Client: The target is the medium/long-chain acyl-CoA thioesterase YigI from Pseudomonadota: MSQNAREADTALLEPLDRLRFELDHPPFHQFLRPEPVSVDAEAGSVVIRLPFRPEFARIPDRPDYHGGVIAAFIDITAHAAAAVKAGRMAPTVDLRIDYMRVASGSALIGRGTVQRMGRTLAVVDVEITTEGDGRQIALGRGVLSVRSD

The starting minibinder is: MSKKTLDSAKIYIMKEKKGNKVELIYYMFADSSGGGPVKRSEYFVLESESDSLEITDEELEEIKKDILERLKEAFGDVDEDKIKIKVVPPKKSR

Predicted complex (target, then binder):
Amino acid sequence: MSQNAREADTALLEPLDRLRFELDHPPFHQFLRPEPVSVDAEAGSVVIRLPFRPEFARIPDRPDYHGGVIAAFIDITAHAAAAVKAGRMAPTVDLRIDYMRVASGSALIGRGTVQRMGRTLAVVDVEITTEGDGRQIALGRGVLSVRSD
Amino acid sequence: MSKKTLDSAKIYIMKEKKGNKVELIYYMFADSSGGGPVKRSEYFVLESESDSLEITDEELEEIKKDILERLKEAFGDVDEDKIKIKVVPPKKSR
């Protein structure tokens, strides 16, 4: 649809709706189905939940998350933090990931925090933990473009 | 086939000037229950019939009808009390 080809300007929406839009709008996110938990748009901080699904497993019949799924979740968490704070799309420039532990069966919690937002770039830290016990699964550092033009 | 039940919907409605046209934009957020993946948000950009950035009461009623039709297509029967509509003030030129 031509309506969906246009870059969205979400700055006038309430912060949680900005986060919902960022999580729902990209077609790829319909595969992942991340869930918004909370947002602080001024701080550039988001909390996002990723429910486990068998399609995310790296080994048949075991609920161990594939590292690519964790990487995708880190990317969307970093992007969402930057985009909600900027009020516009924030394409990823660079992403560094440290995998700490295997995650099995639990939903994951992604916490993204903008550490710096300048005129052209944002730096975002991401932590992935298991829901419930808070065990650290992965850490990410994203650099995202926040140019207005 | 089973239909998902609409639990709530929030719609932002706004007009923006784009070149020499005025565009009418919906940002729609829907929560539902029952089966499968649900697209929770969607937006539409439509050409406004008016040059005004203001949304009149008559326009709002037509917009509400359009929104209800779209929700009924996706969810079937829809309780209108579950729909919240917010008209966003237009951006002013500097």
């Amino acid at each position: 649809m031509s309506q969906n080809a246009r870059e969205a300007d979400t700055a006038l929406l309430e912060p949680l709706d900005r986060l919902r839009f960022e999580l729902d709008h990209p077609p790829f996110h319909q595969f992942l189905r991340p869930e918004p938990v909370s947002v602080d748009a001024e701080a550039g901080s988001v909390v996002i939940r990723l429910p486990f699904r068998p399609e995310f497993a790296r080994i048949p019949d075991r609920p161990d998350y594939h590292g690519g799924v964790i990487a995708a979740f880190i990317d969307i968490t970093a992007h969402a933090a930057a985009a909600v704070k900027a009020g516009r799309m924030a394409p990823t420039v660079d992403l560094r990931i440290d995998y700490m532990r295997v995650a099995s069966g639990s939903a994951l919690i992604g916490r993204g925090t903008v550490q710096r937002m300048g005129r052209t770039l944002a730096v975002v830290d991401v932590e992935i933990t298991t829901e419930g016990d808070g065990r650290q699964i992965a850490l990410g550092r994203g650099v995202l473009s926040v140019r207005s033009d | 086939m089973s239909k998902k039940t609409l639990d709530s919907a929030k719609i932002y409605i706004m007009k923006e000037k784009k070149g020499n046209k005025v565009e009418l934009i919906y940002y729609m957020f829907a929560d539902s229950s029952g089966g499968g993946p649900v697209k929770r948000s969607e937006y539409f950009v439509l050409e406004s019939e008016s040059d005004s950035l203001e949304i009149t009461d008559e326009e709002l009623e037509e917009i509400k009808k359009d929104i209800l039709e779209r929700l009924k297509e996706a969810f079937g029967d829809v309780d209108e009390d579950k729909i919240k509509i917010k008209v966003v003030p237009p951006k002013k030129s500097r």

Consultant: All structures and outcomes discussed here are computed, and none is an experimental measurement.

Client: What does M14F do to the binder?

Consultant: The modelled interaction is essentially unchanged. On the binder's first strand, methionine only grazes target L13, while phenylalanine rests against target L12. That hydrophobic contact brings no clear gain, so we keep the starting design.

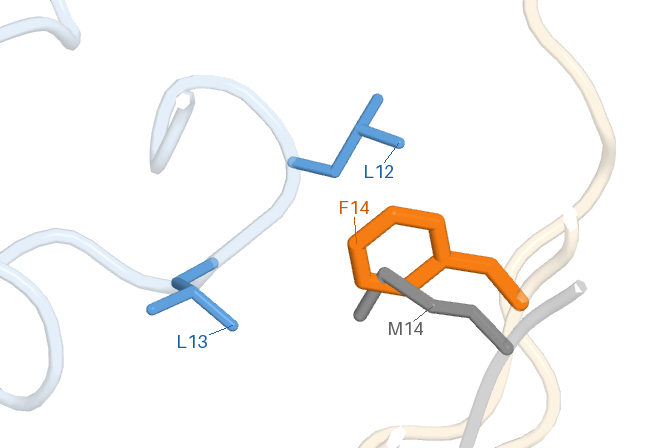
M14F near target L12 and L13, with the old side chain gray, the new one orange and target residues blue. These views use one predicted model apiece and draw its polar contacts as dashes; some don't hold up in repeat predictions, and the text doesn't count them.

Client: How about Y12F+Y43F+F44D?

Consultant: The calculation disfavors this mutant and cannot place it reliably on the target. Binder Y12 hydrogen-bonds to target D17 and the E14 backbone, and binder Y43 to the backbone of target Q3, N4 and R6. Phenylalanine lacks the hydroxyl for such bonds, while F44D puts a charge where a ring lay against target Q3. Any of these could be responsible.

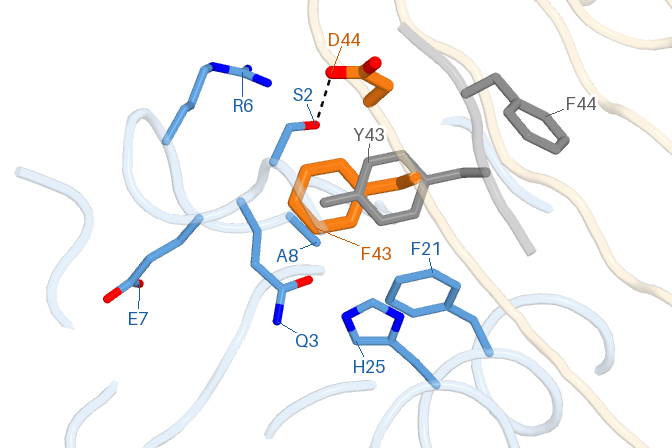
Y43F and F44D with target Q3, R6, F21 and H25.

Client: And K39R?

Consultant: The modelled interaction gets stronger. Lysine, on the binder's third strand, only brushes target Q30. Arginine forms a salt bridge with target D24, hydrogen-bonds to the target's P34 backbone and lies against its R20 and D24. Its broad guanidinium group can engage several partners, which probably outweighs the like charge of target R20. This becomes the best design so far.

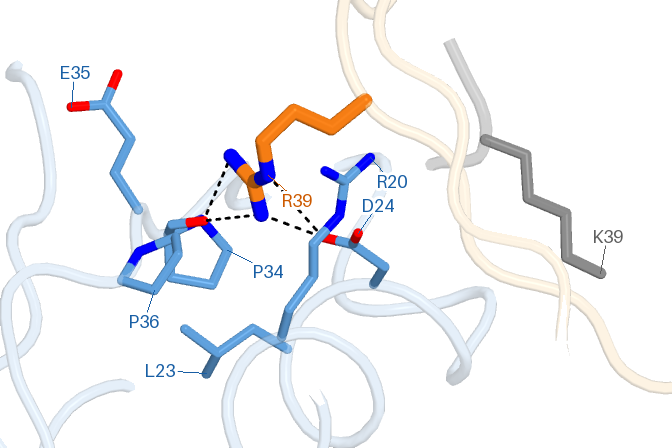
K39R near target R20, D24 and P34, with the old binder superimposed on the new pose.

Client: What happens with Y27F+S41A+Y43R?

Consultant: It is strongly favored by the calculation, and all three mutations are carried forward. On the binder's second strand, F27 gives up tyrosine's hydrogen bond to the target's D9 backbone, still covers target L13 and F21, and adds T10. Binder A41 loses serine's hydrogen bond to target D24 but now also meets target H25, through packing and a backbone hydrogen bond.

Binder R43 stays against target A8 and F21, leaves H25, and bonds to the target backbone at E7 instead of R6. Less polar side chains at 27 and 41 may suit the surface around target F21, but no mutation can be credited separately.

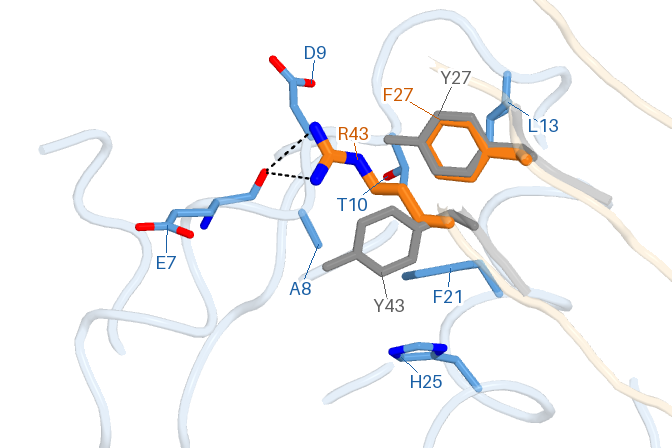
Y43R and Y27F with target E7, T10, L13 and F21.

Client: What about F27M+R39Y+R43L?

Consultant: The calculation heavily disfavors it and finds no dependable binding arrangement. The binder loses the ring covering target L13 and F21, the salt bridge to target D24 and the arginine beside target E7. Removing two positive charges next to an acidic surface plausibly contributes, so we discard it.

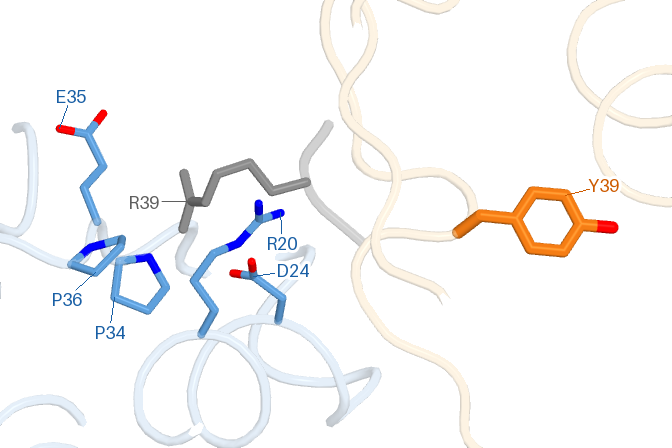
R39Y near target R20, D24 and E35, with the mutant overlaid on the earlier design's pose.

Client: How does A41T fare?

Consultant: The modelled interaction gets weaker. Threonine gains hydrogen bonds to target R20 and D24, but loses alanine's packing and backbone bond with target H25. Binder R39 also stops packing against target D24. A branched side chain may be too bulky here, so alanine stays. Extra hydrogen bonds need not improve a design.

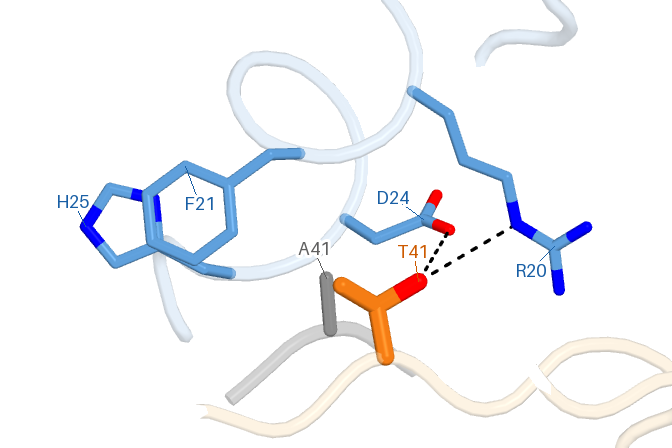
A41T among target R20, F21, D24 and H25.

Client: And D31L+R40Y+K91M?

Consultant: This mutant is sharply disfavored, with no trustworthy placement on the target. D31L removes the binder's salt bridge to target R20. Binder R40 had only glancing contact with target R20 and D24, and binder K91, in a loop, leaned on target L12. The lost bridge is the natural suspect, though it is not tested alone.

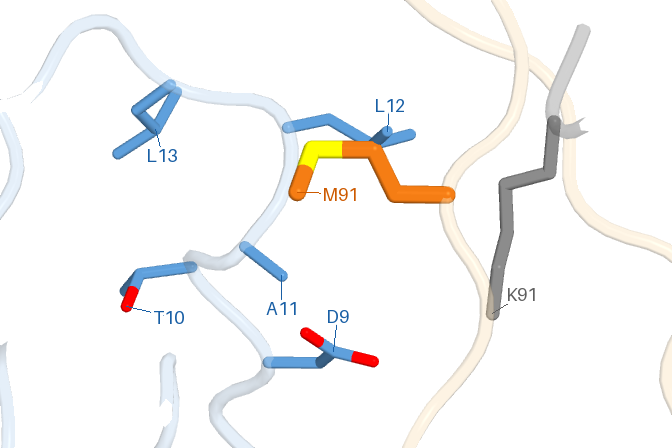
K91M near target D9 and L12, with the mutant overlaid on the earlier design's pose.

Client: What comes of E16R+A30S+R40K?

Consultant: The calculation favors it, making it the best design so far. Binder E16, on the first strand, sat near the like charge of target D9, whereas arginine forms salt bridges with target D9 and E7. Binder S30 makes a backbone hydrogen bond to target R20, as alanine did in some earlier models, and K40 stays as peripheral as R40. Turning repulsion into attraction is the likeliest explanation, although the three changes come together.

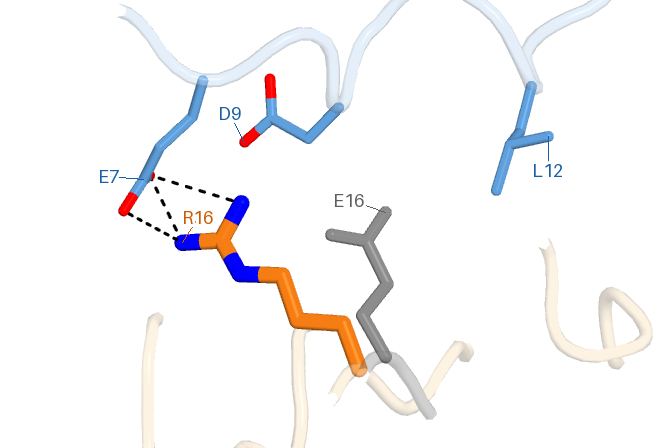
E16R beside target E7, D9 and L12.

Client: How about V38T+F44L+K91E?

Consultant: The modelled interaction holds level, so these are not kept. Binder positions 38 and 44 have no lasting target contact before or after. Position 91 touches target L12 as either lysine or glutamate, suggesting that its charge matters little.

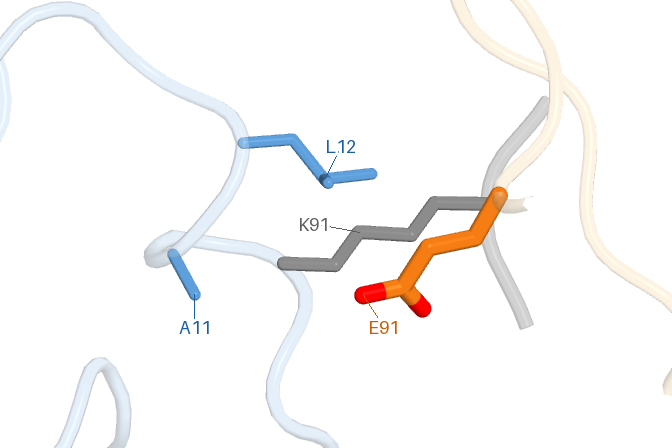
K91E next to target A11 and L12.

Client: And M14Q+P37L+K91E?

Consultant: The calculation shows no real preference, and the best design so far stands. Binder Q14 meets target L12 as methionine did. In the loops, binder position 37 loses its contact with target Q30, and 91 its contact with target L12. Binder Y12 and F27 now reach that leucine, which may compensate.

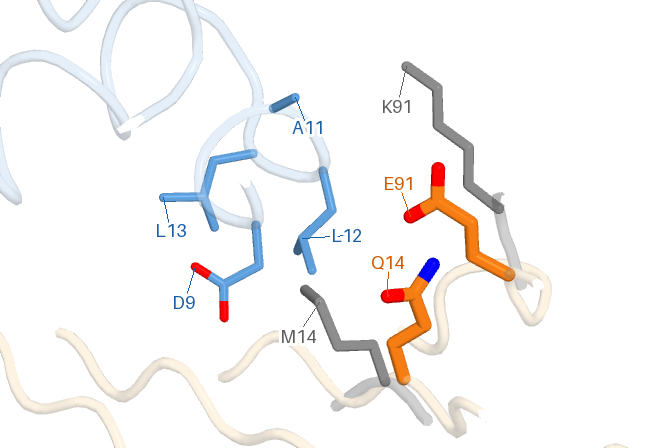
M14Q and K91E around target L12 and L13.

Client: What does R39S do?

Consultant: It is disfavored by the calculation. Serine hydrogen-bonds to target D24, but the salt bridge, the packing against target E35 and the bond to the target's P34 backbone all disappear. Binder A41 also slips off target H25. This single mutation suggests that a short, neutral side chain cannot replace arginine's reach and charge, so R39 stays.

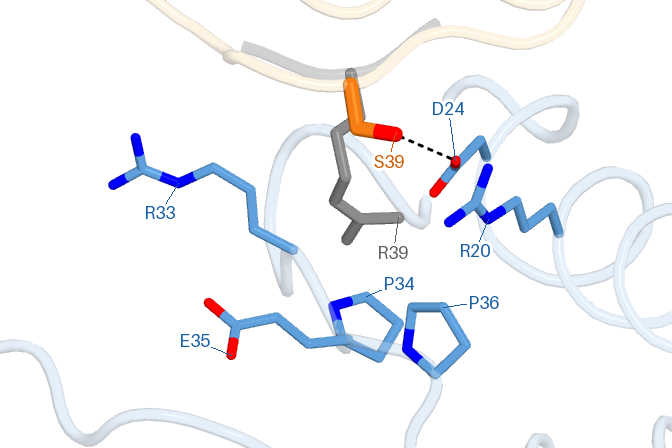
R39S with target R20, D24, P34 and E35.

Client: What about S52D?

Consultant: It makes no appreciable difference to the modelled interaction and is not adopted. Neither residue in this binder loop holds a contact with the target. Binder R16 lets go of target E7 in this model, which hints that this particular salt bridge is dispensable.

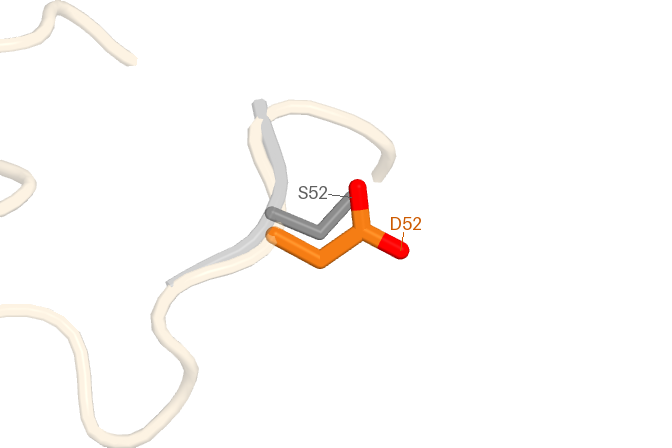
S52D, with no target residue near enough to be drawn.

Client: How does R16Q+F27D+R39L turn out?

Consultant: The modelled interaction gets much weaker, and no convincing complex emerges. Neutral residues replace the binder arginines that pair with target E7, D9 and D24. Aspartate also replaces the ring over target L13 and F21, where burying a charge should be costly. The effects cannot be separated, and none of these mutations is kept.

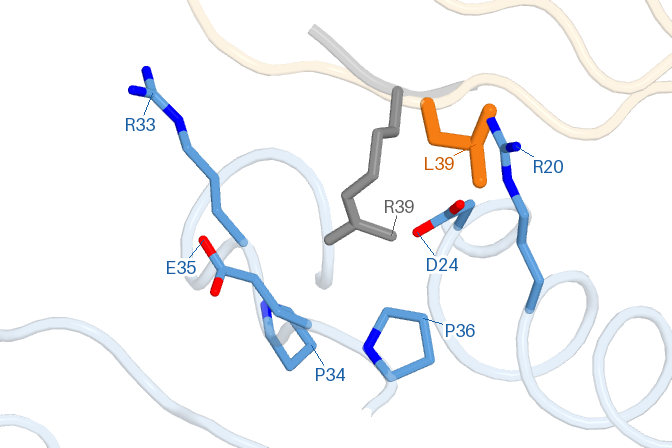
R39L near target D24, P34 and E35, with the mutant overlaid on the earlier design's pose.

Client: And K10R+F29M+R39Q?

Consultant: The calculation disfavors it by a wide margin. Binder K10 bridges target E14 and D17, but arginine pairs only with D17. Binder F29 spans target L13, D17, R20 and F21, while methionine retains just D17. Binder Q39 merely skims the target, and binder S30 loses its backbone bond to target R20. The losses probably add up, and we set this mutant aside.

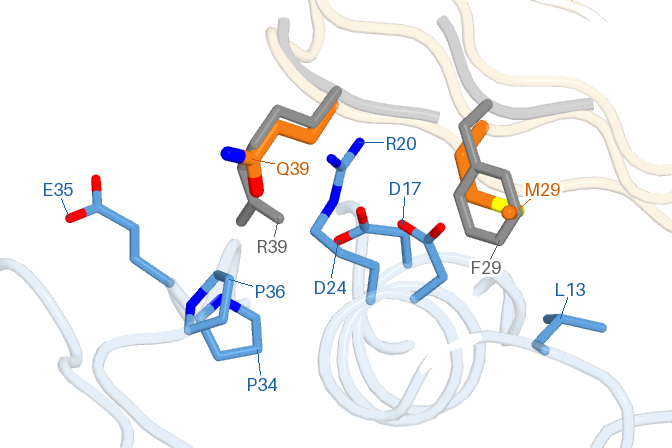
R39Q and F29M with target L13, D17, R20 and D24.

Client: What happens with S30G+R39I+K86Y?

Consultant: The modelled interaction gets far weaker. Binder G30 preserves the backbone bond to target R20, but I39 and Y86 make no stable target contact. That costs the salt bridges to target D24 and, from the binder's fourth strand, to target E14. Binder A41 also leaves target H25. The lost charge pairs seem the likelier cause, and the mutant is dropped.

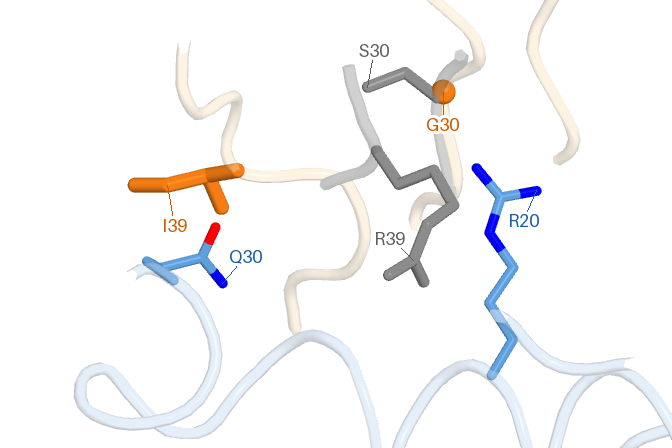
R39I and S30G near target R20 and Q30, with the old binder superimposed on the new pose.

Client: Which design is best overall?

Consultant: The one carrying E16R+Y27F+A30S+K39R+R40K+S41A+Y43R. It is greatly favored over the start, and its interface is predicted with confidence.

Its sequence is: MSKKTLDSAKIYIMKRKKGNKVELIYFMFSDSSGGGPVRKAERFVLESESDSLEITDEELEEIKKDILERLKEAFGDVDEDKIKIKVVPPKKSR

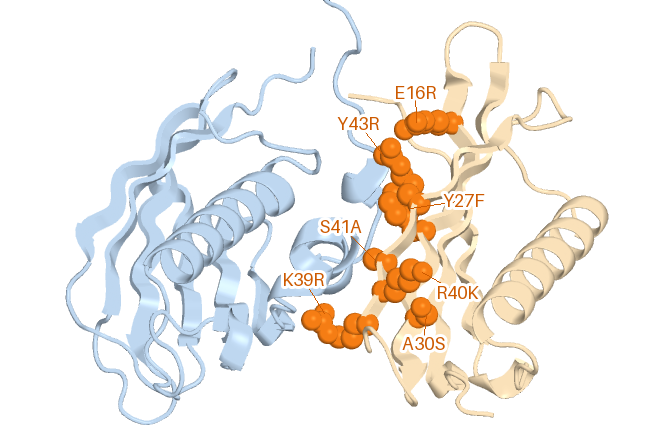
The final complex, with the target pale blue, the binder pale orange and the side chains that differ from the start as orange spheres.

Client: So what does this target want from a binder?

Consultant: The predictions favor a sheet with a hydrophobic center and complementary charges around it. Binder F27 and F29 cover target L13 and F21, while a small alanine at 41 fits against target F21, D24 and H25. Single mutations give the clearest evidence: alanine is preferred to threonine at 41, and arginine to lysine or serine at 39, facing target D24.

Around that center, the favored design pairs binder R16 and R43 with target D9, K10 with target E14 and D17, K86 with target E14, and D31 with target R20. Binder Y12 hydrogen-bonds to target D17 and the E14 backbone. Support for these positions, and for the two phenylalanines, comes from combined mutations and is less certain. Binder positions 14, 37, 38, 44, 52 and 91 appear more tolerant.

The predictions argue against losing arginine at 39 or adding a branched side chain at 41 and, more tentatively, against replacing the central rings, removing those salt bridges or placing an acid at 16 opposite target D9.